Nanobody variants against a YbaB/EbfC family protein

The target is a YbaB/EbfC family nucleoid-associated protein from unclassified Elusimicrobiota.

Target sequence: MFDKMKDMLELKKKAEQLKKELDGLKFASEDSLVKTEVNASLEVLAVEIKGDLDSLDKNKVQESIKENINKAFRNAQLEAAKRAMGMGF

Starting nanobody, numbered sequentially along its chain: QWQLVESGGGLVQAGGSLRLSCTASGFTGGPLVTGWYRQTAGNEREWVAFIIGNGITDYADSVKGRFTISRDNAKNTVYLQMNSLKPEDTAVYYCAALILNYSRTSLVINSYWGQGTPVTVSS

Here is the predicted structure of the unmutated complex.
């Protein structure tokens, strides 16, 4: 009973520590139209559209946002997995 | 409940190759991260390689260029192709699946482990 409770508390503590680490790791992806930033907890932190919106093609900007978020997320997922694996979950 | 079954271990001469298989049962979708760990006697398990559901892979430095992880979703099977094996690769190899569930305030991790498949690399 107590050993099982101790093990559960230790696992929760490891997961909380991992969450804090992942929240603080940032990944960016950028092209000529946009720059995006995410963290390793898979939250989008920023989307920056470069230049004057009135002069930009709406569809190209929307597609560029999607592509750059997904590219940054791929790097974020890699690091999250690497950290989780390294902590021996 | 998922179960993971490893196979493909055995005895091989240094410089040789083995392919390990990890088959999931009771499974209708993919885990977020599937990978391989290994353990030598008296030591903790160490990470070897993983593959994420979208096909991204990574490897421990000690096996880069020699080991390749891949997935066959139709068979619910992950493979570890081990080439140019060295005596220091001798270990029990475990397949693992990790599911990371994020929320704004927490992270919940579920892990599933196979029973292990021994690999011995003789010099």
């Amino acid at each position: 009973m107590f050993d099982k409770m101790k093990d559960m508390l230790e696992l929760k503590k490891k997961a909380e520590q991992l969450k804090k680490e992942l929240d603080g790791l940032k990944f960016a992806s950028e092209d000529s139209l946009v720059k995006t930033e995410v963290n390793a907890s898979l939250e989008v932190l920023a989307v920056e559209i470069k230049g004057d919106l009135d002069s930009l093609d709406k569809n190209k900007v929307q597609e560029s946002i999607k592509e750059n978020i997904n590219k940054a997320f791929r790097n974020a997922q890699l690091e999250a997995a690497k950290r989780a694996m390294g902590m021996g979950f | 409940q998922w179960q993971l079954v490893e196979s493909g271990g055995g005895l091989v001469q240094a410089g040789g190759s083995l392919r390990l298989s990890c088959t999931a049962s009771g499974f209708t979708g993919g885990p977020l991260v599937t990978g391989w760990y290994r353990q030598t006697a008296g030591n903790e398990r160490e990470w070897v390689a993983f593959i994420i559901g979208n096909g991204i892979t990574d490897y421990a430095d000690s096996v880069k260029g020699r080991f390749t992880i891949s997935r066959d979703n139709a068979k619910n099977t992950v493979y570890l192709q081990m080439n140019s094996l060295k005596p220091e690769d001798t270990a029990v190899y475990y397949c693992a699946a990790l599911i990371l569930n994020y929320s704004r305030t927490s992270l919940v991790i579920n892990s599933y482990w196979g029973q292990g498949t021994p690999v011995t690399v003789s010099s």

All structures and binding effects described here come from computation, not from experiment.

1. Problem: With the starting nanobody as the reference, what do the mutations F50Y and I56D do together? Solution: The variant is predicted to bind worse. In the reference, CDR2 residue Phe50 rests against target Leu78, Ala81, Lys82 and Met85, and its neighbor Ile56 against target Arg74 and Leu78. Adding a hydroxyl and a charge to this largely nonpolar helix face may be costly, but the variant has no reliable pose, and neither mutation can be blamed alone.

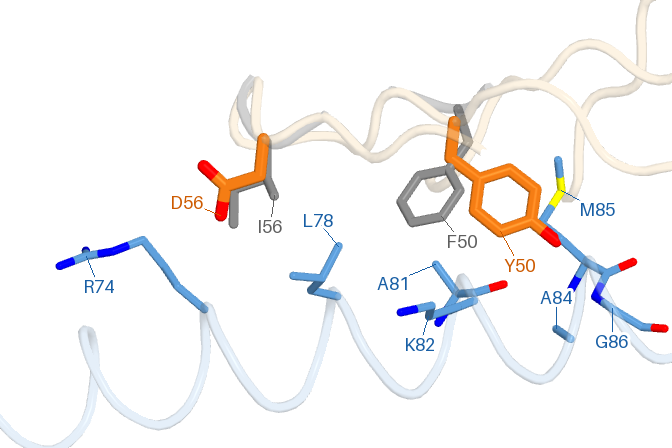
F50Y and I56D overlaid on the reference pose near target Arg74, Leu78 and Met85, with old side chains gray, new ones orange and target residues blue. The close-ups each come from a single predicted structure, whose polar contacts are dashed; the description keeps to bonds found in a majority of the models.

2. Problem: How does a variant with G35M and I109F compare? Solution: Its predicted affinity is lower. Gly35 in CDR1 only grazes target Met85, while Ile109 in CDR3 lies against target Phe89. Both mutations add bulk, so crowding is possible at either site, although the new side chains cannot be placed with confidence.

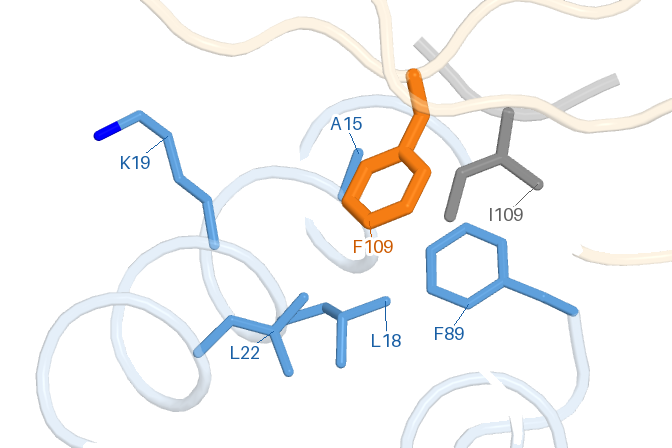
I109F beside target Leu18, Leu22 and Phe89.

3. Problem: What is the effect of R104S in CDR3? Solution: Computed binding is about the same, and the starting design remains the reference. Binder Arg104 hydrogen-bonds to target Lys19 through its backbone, which may explain why the long, charged side chain is dispensable. The variant's pose is too uncertain to say whether serine keeps that bond.

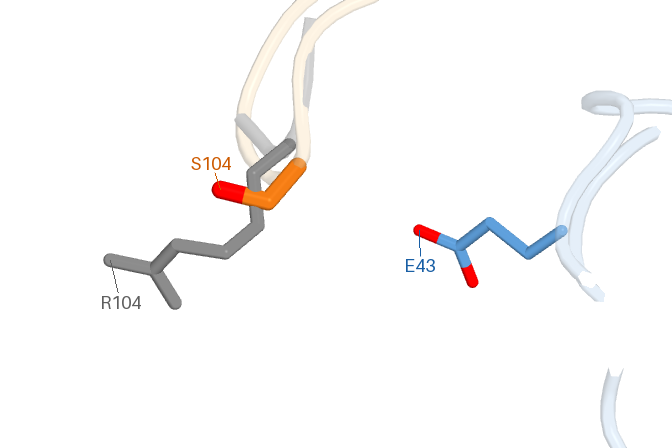
R104S with target Glu43.

4. Problem: How does L100F in CDR3 affect binding? Solution: The variant is predicted to bind better and becomes the reference. Binder Leu100 scarcely reaches target Ala80 and Ala84, whereas phenylalanine settles against both. Alanines leave room on a helix surface, which the larger ring plausibly fills. In CDR2, Ile52 also gains contact with target Leu78, and Asn54 with target Arg74.

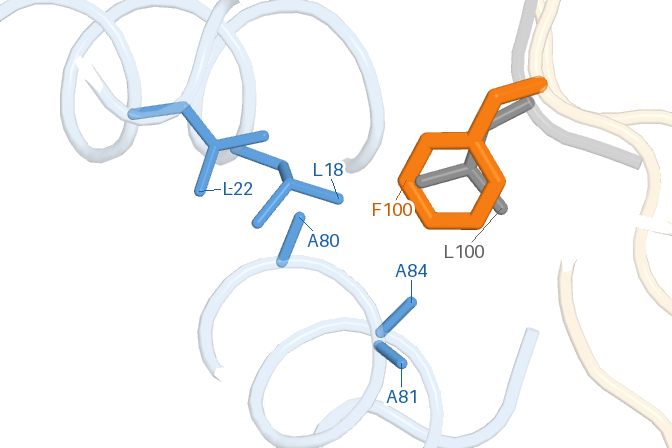
L100F facing target Ala80, Ala81 and Ala84.

5. Problem: What happens with F100S at the same position? Solution: Computed binding goes down sharply. Serine is small and polar, so it probably cannot cover target Ala80 and Ala84 as the ring does. This is an inference from the reference, since no dependable pose emerges for the variant.

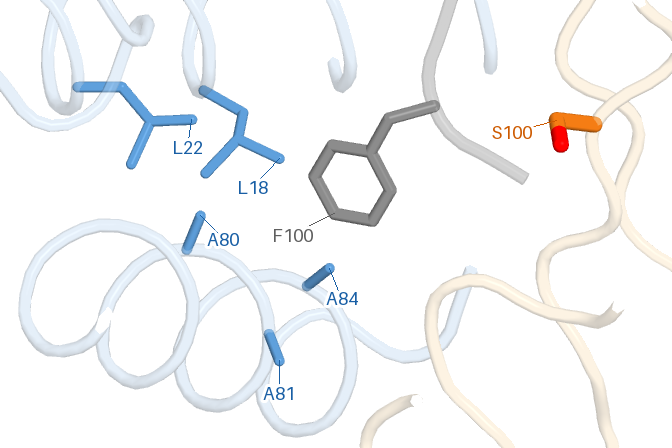
F100S superimposed on the reference pose near target Ala80 and Ala84.

6. Problem: How does the nanobody respond to F50W? Solution: Predicted affinity is far lower. Tryptophan keeps the aromatic character of binder Phe50, but its double ring may not fit the space bounded by target Leu78, Ala81, Lys82 and Met85. The modelling does not settle how this variant would sit.

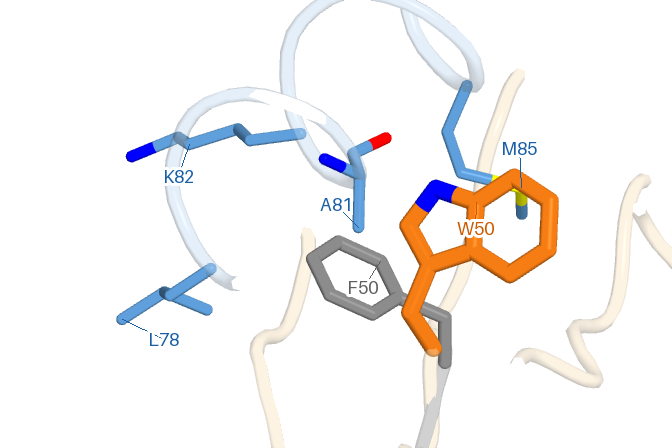
F50W laid over the reference pose, with target Leu78, Ala81, Lys82 and Met85.

7. Problem: What follows from combining F50M with Y102W? Solution: The variant is predicted to bind much worse. Methionine replaces the flat ring of binder Phe50 with a flexible chain. In CDR3, Tyr102 lies against target Ser41 and Leu42 and hydrogen-bonds to the backbone of target Ala40, an arrangement the bulkier tryptophan may disturb. The new contacts are uncertain, and either mutation could be responsible.

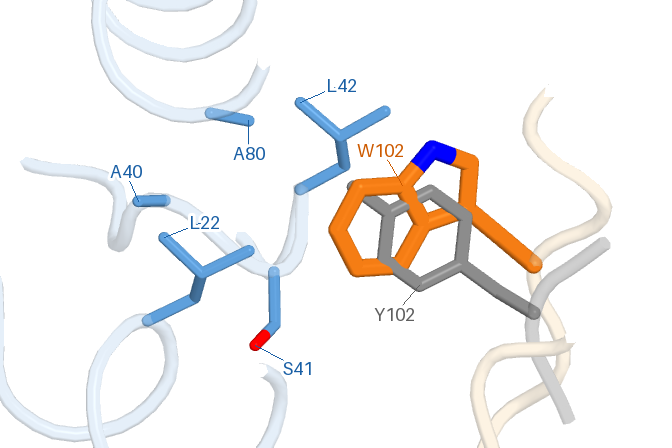
Y102W near target Ala40, Ser41 and Leu42.

8. Problem: Does S106T in CDR3 alter binding? Solution: Predicted affinity is essentially unchanged, and the mutation is not kept. Serine and threonine both merely brush target Lys19, so the added methyl group seems to find little to engage. Binder Asn54 loses its contact with target Arg74 at no evident cost.

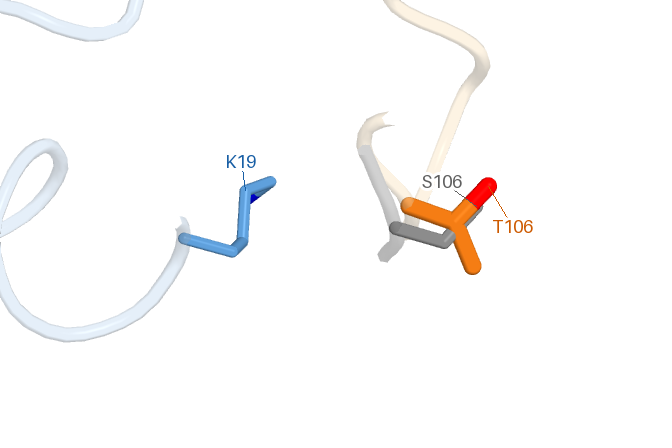
S106T beside target Lys19.

9. Problem: What do Y102F and I109V do as a pair? Solution: Computed binding stays about level, so the L100F design remains the reference. Without its hydroxyl, binder residue 102 gives up the bond to target Ala40, but it keeps target Ser41 and Leu42 and adds Lys19 and Leu22. Binder Val109, though shorter than isoleucine, still meets target Phe89. The lost bond and the wider packing may roughly cancel.

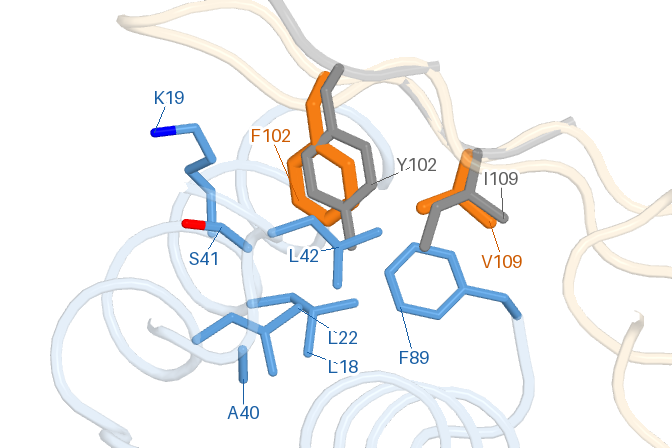
Y102F and I109V among target Lys19, Leu22, Leu42 and Phe89.

10. Problem: What do F100L and Y102F do as a pair? Solution: Predicted affinity is higher, and this variant becomes the reference. Binder Phe102 again trades the bond to target Ala40 for contact with Lys19 and Leu22, and the restored Leu100 now sits against target Ala80 and Ala84. Hydrogen bonds form from the binder's Arg104 backbone to target Lys19, and from binder Ser111 to the backbone of target Phe89, while the CDR2 contacts gained with L100F disappear. The step cannot be assigned to one mutation. However, the variant differs from the start only by Y102F, so that mutation is favorable when the binder has leucine at 100.

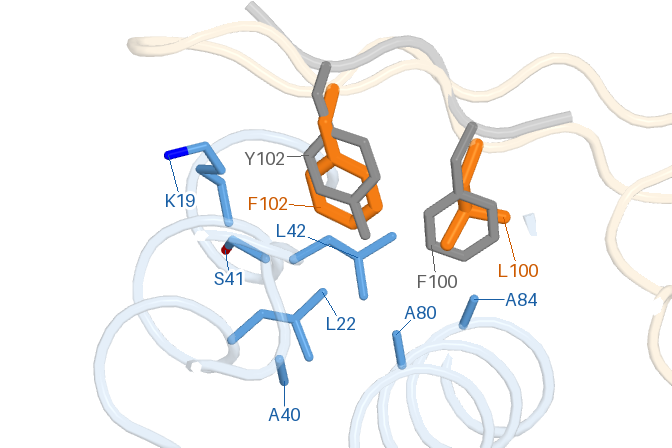
Y102F and F100L with target Leu22, Leu42, Ala80 and Ala84.

11. Problem: How does a variant carrying D58W and L107I fare? Solution: It is predicted to bind far worse. Asp58 in CDR2 forms a salt bridge with target Lys82 and touches Leu78, whereas the uncharged tryptophan hardly engages either. Ile107 in CDR3 keeps leucine's contacts with target Leu18 and Lys19. In the framework, Tyr37 loses its hydrogen bond and packing with target Met85, and Trp47 loses target Lys82, although binder Asn54 gains packing against target Gln77. D58W is the likelier cause, but it is not tested alone.

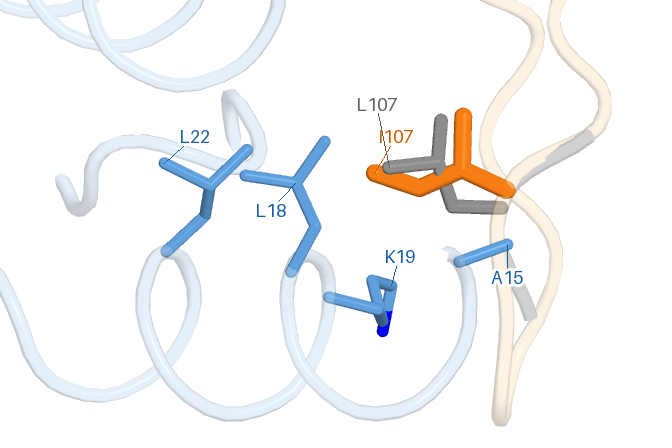
L107I near target Ala15, Leu18, Lys19 and Leu22.

12. Problem: What is the effect of I56Q in CDR2? Solution: Computed binding goes up, and the mutation joins the reference. Glutamine preserves isoleucine's contacts with target Arg74 and Leu78 and adds a hydrogen bond to the Arg74 backbone. Its methylene groups can lie along nonpolar surface while its amide reaches a polar partner, which probably accounts for the gain.

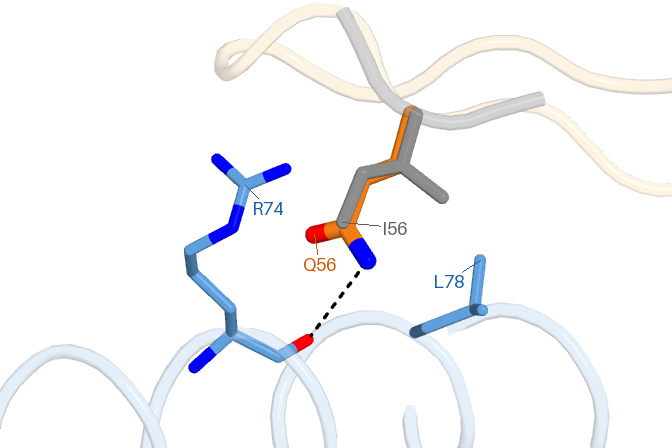
I56Q alongside target Arg74 and Leu78.

13. Problem: How does R104W compare with the reference? Solution: Predicted affinity is lower. The backbone hydrogen bond from binder Arg104 to target Lys19 is lost, and tryptophan only skims that residue. Since serine is tolerated here in the starting design, an effect of the bulky ring on the loop's shape seems likelier than a need for positive charge.

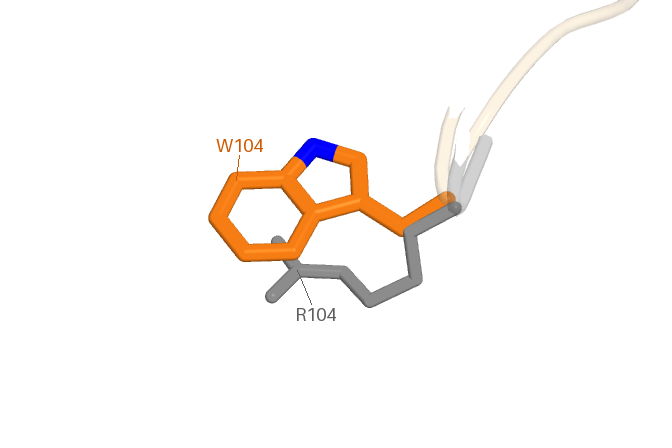
R104W, with no target residue near enough to be drawn.

14. Problem: What does I109V do on its own? Solution: The variant is predicted to bind about equally well, and the reference keeps Ile109. Both branched side chains lean on target Phe89, suggesting that isoleucine's extra carbon contributes little.

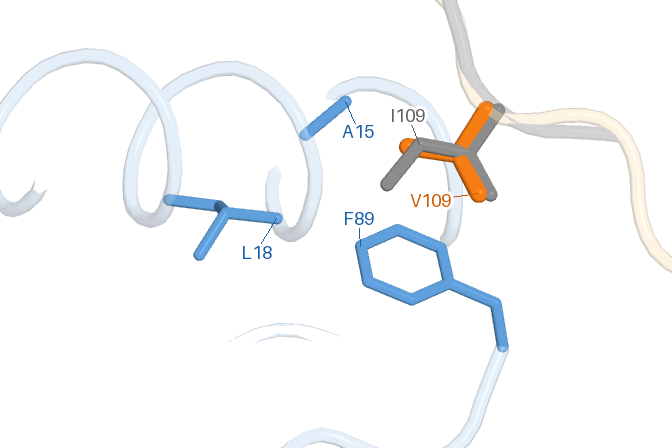
I109V with target Ala15, Leu18 and Phe89.

15. Problem: What happens with F102R? Solution: Computed binding drops steeply. Binder Phe102 occupies a site between target helix residues Lys19 and Leu22 and loop residues Ser41 and Leu42. Arginine would bring a positive charge next to leucines and a lysine, a plausible mismatch, though there is no trustworthy pose to confirm it.

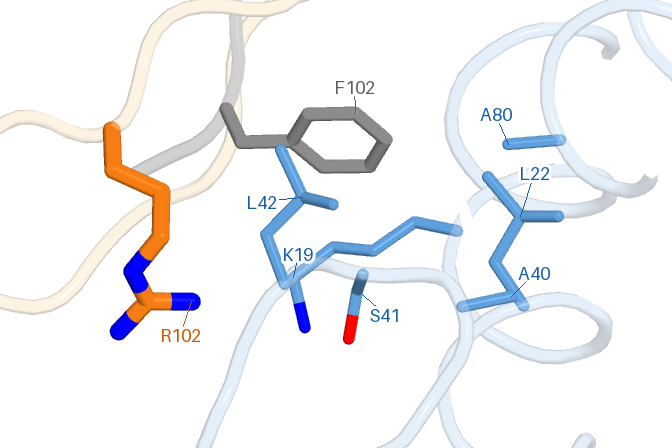
F102R near target Lys19, Leu22, Ser41 and Leu42.

16. Problem: And what happens with F102G? Solution: Predicted affinity is much lower. Glycine has no side chain and makes no lasting contact with the target, and a new contact between binder Tyr37 and target Gly88 does not compensate. Because this mutation adds neither charge nor bulk, it suggests that the ring's packing is itself important.

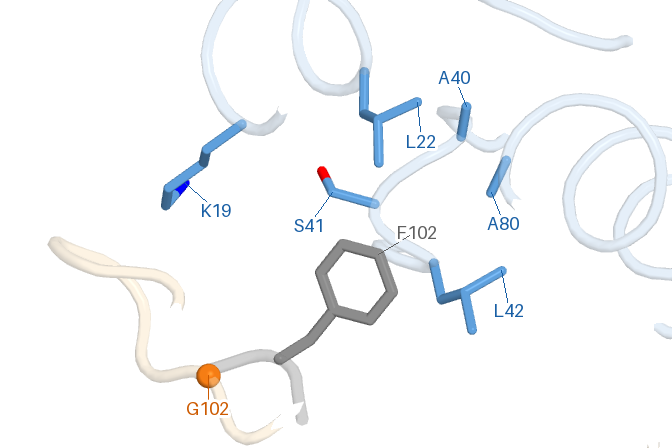
F102G with target Lys19, Leu22, Ser41 and Leu42.

17. Problem: How does Q56Y affect binding? Solution: The variant is predicted to bind much worse. Tyrosine still lies against target Arg74 and Leu78 but lacks glutamine's bond to the Arg74 backbone, and binder Trp47 loses contact with target Lys82. The rigid ring probably cannot put its hydroxyl where the amide sits. Isoleucine also lacks that bond, so its loss may not explain the whole drop.

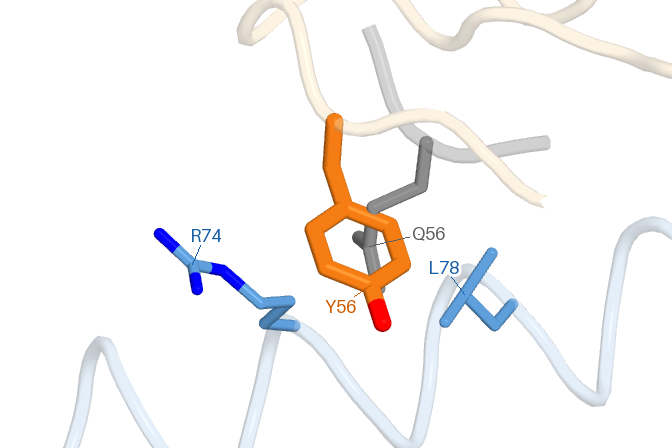
Q56Y beside target Arg74 and Leu78.

18. Problem: What does F50R do? Solution: Computed binding goes far down, and the variant's placement is uncertain. Arginine would replace the ring of binder Phe50 with a positive charge amid target Leu78, Ala81 and Met85, close to the like-charged Lys82. Together with the other variants at this position, this suggests a site that suits both the shape and the nonpolar character of phenylalanine.

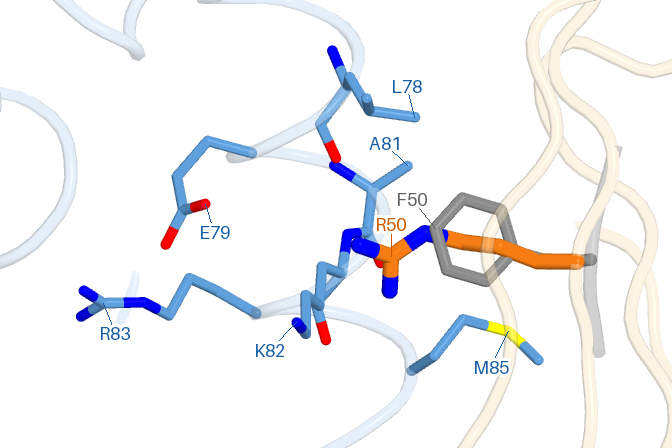
F50R placed on the reference pose near target Leu78, Ala81, Lys82 and Met85.

19. Problem: What is the effect of L98W in CDR3? Solution: Predicted affinity is far lower. Binder Leu98 nestles against target Ala84 and Met85, and that methionine is also surrounded by binder Val33, Tyr37, Trp47 and Phe50. There may be no room for tryptophan, although its contacts cannot be modelled reliably.

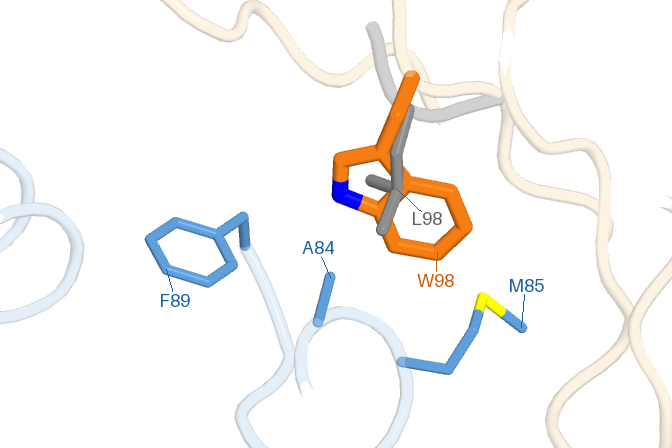
L98W overlaid on the reference pose with target Ala84, Met85 and Phe89.

The best design of the series is variant 12, which differs from the start by I56Q and Y102F. It is predicted to bind far better than the starting nanobody, and its interface is modelled with confidence.

Final sequence: QWQLVESGGGLVQAGGSLRLSCTASGFTGGPLVTGWYRQTAGNEREWVAFIIGNGQTDYADSVKGRFTISRDNAKNTVYLQMNSLKPEDTAVYYCAALILNFSRTSLVINSYWGQGTPVTVSS

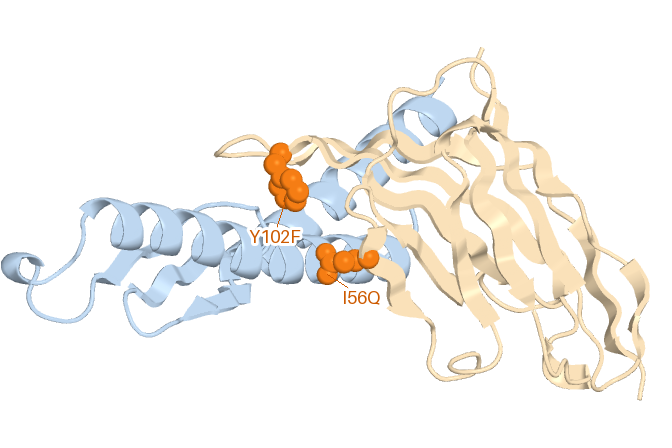
The whole final complex, with the target pale blue, the binder pale orange and the side chains from I56Q and Y102F as orange spheres.

The predictions favor a binder that covers the target helix from Arg74 to Met85 with closely fitted nonpolar side chains: Val33, Trp47, Phe50, Ile52, Leu98 and Leu100. Around them, binder Gln56 hydrogen-bonds to the backbone of target Arg74, Asn54 to target Gln77 and Tyr37 to the backbone of target Met85, while binder Asp58 pairs with target Lys82.

In CDR3, they favor phenylalanine at 102, between target Leu22 and Leu42, combined with leucine at 100. When 102 is tyrosine, phenylalanine does better at 100. Binder Leu107 covers target Leu18 and Lys19, and either isoleucine or valine at 109 serves target Phe89, whose backbone bonds to binder Ser111 and Trp113. Binder positions 104 and 106 tolerate small polar residues.

The predictions disfavor tryptophan at binder positions 50, 98 and 104, tyrosine at 56, arginine at 50 or 102, and shrinking 100 to serine or 102 to glycine. Replacing Asp58 also looks risky, although that evidence comes from a paired mutation.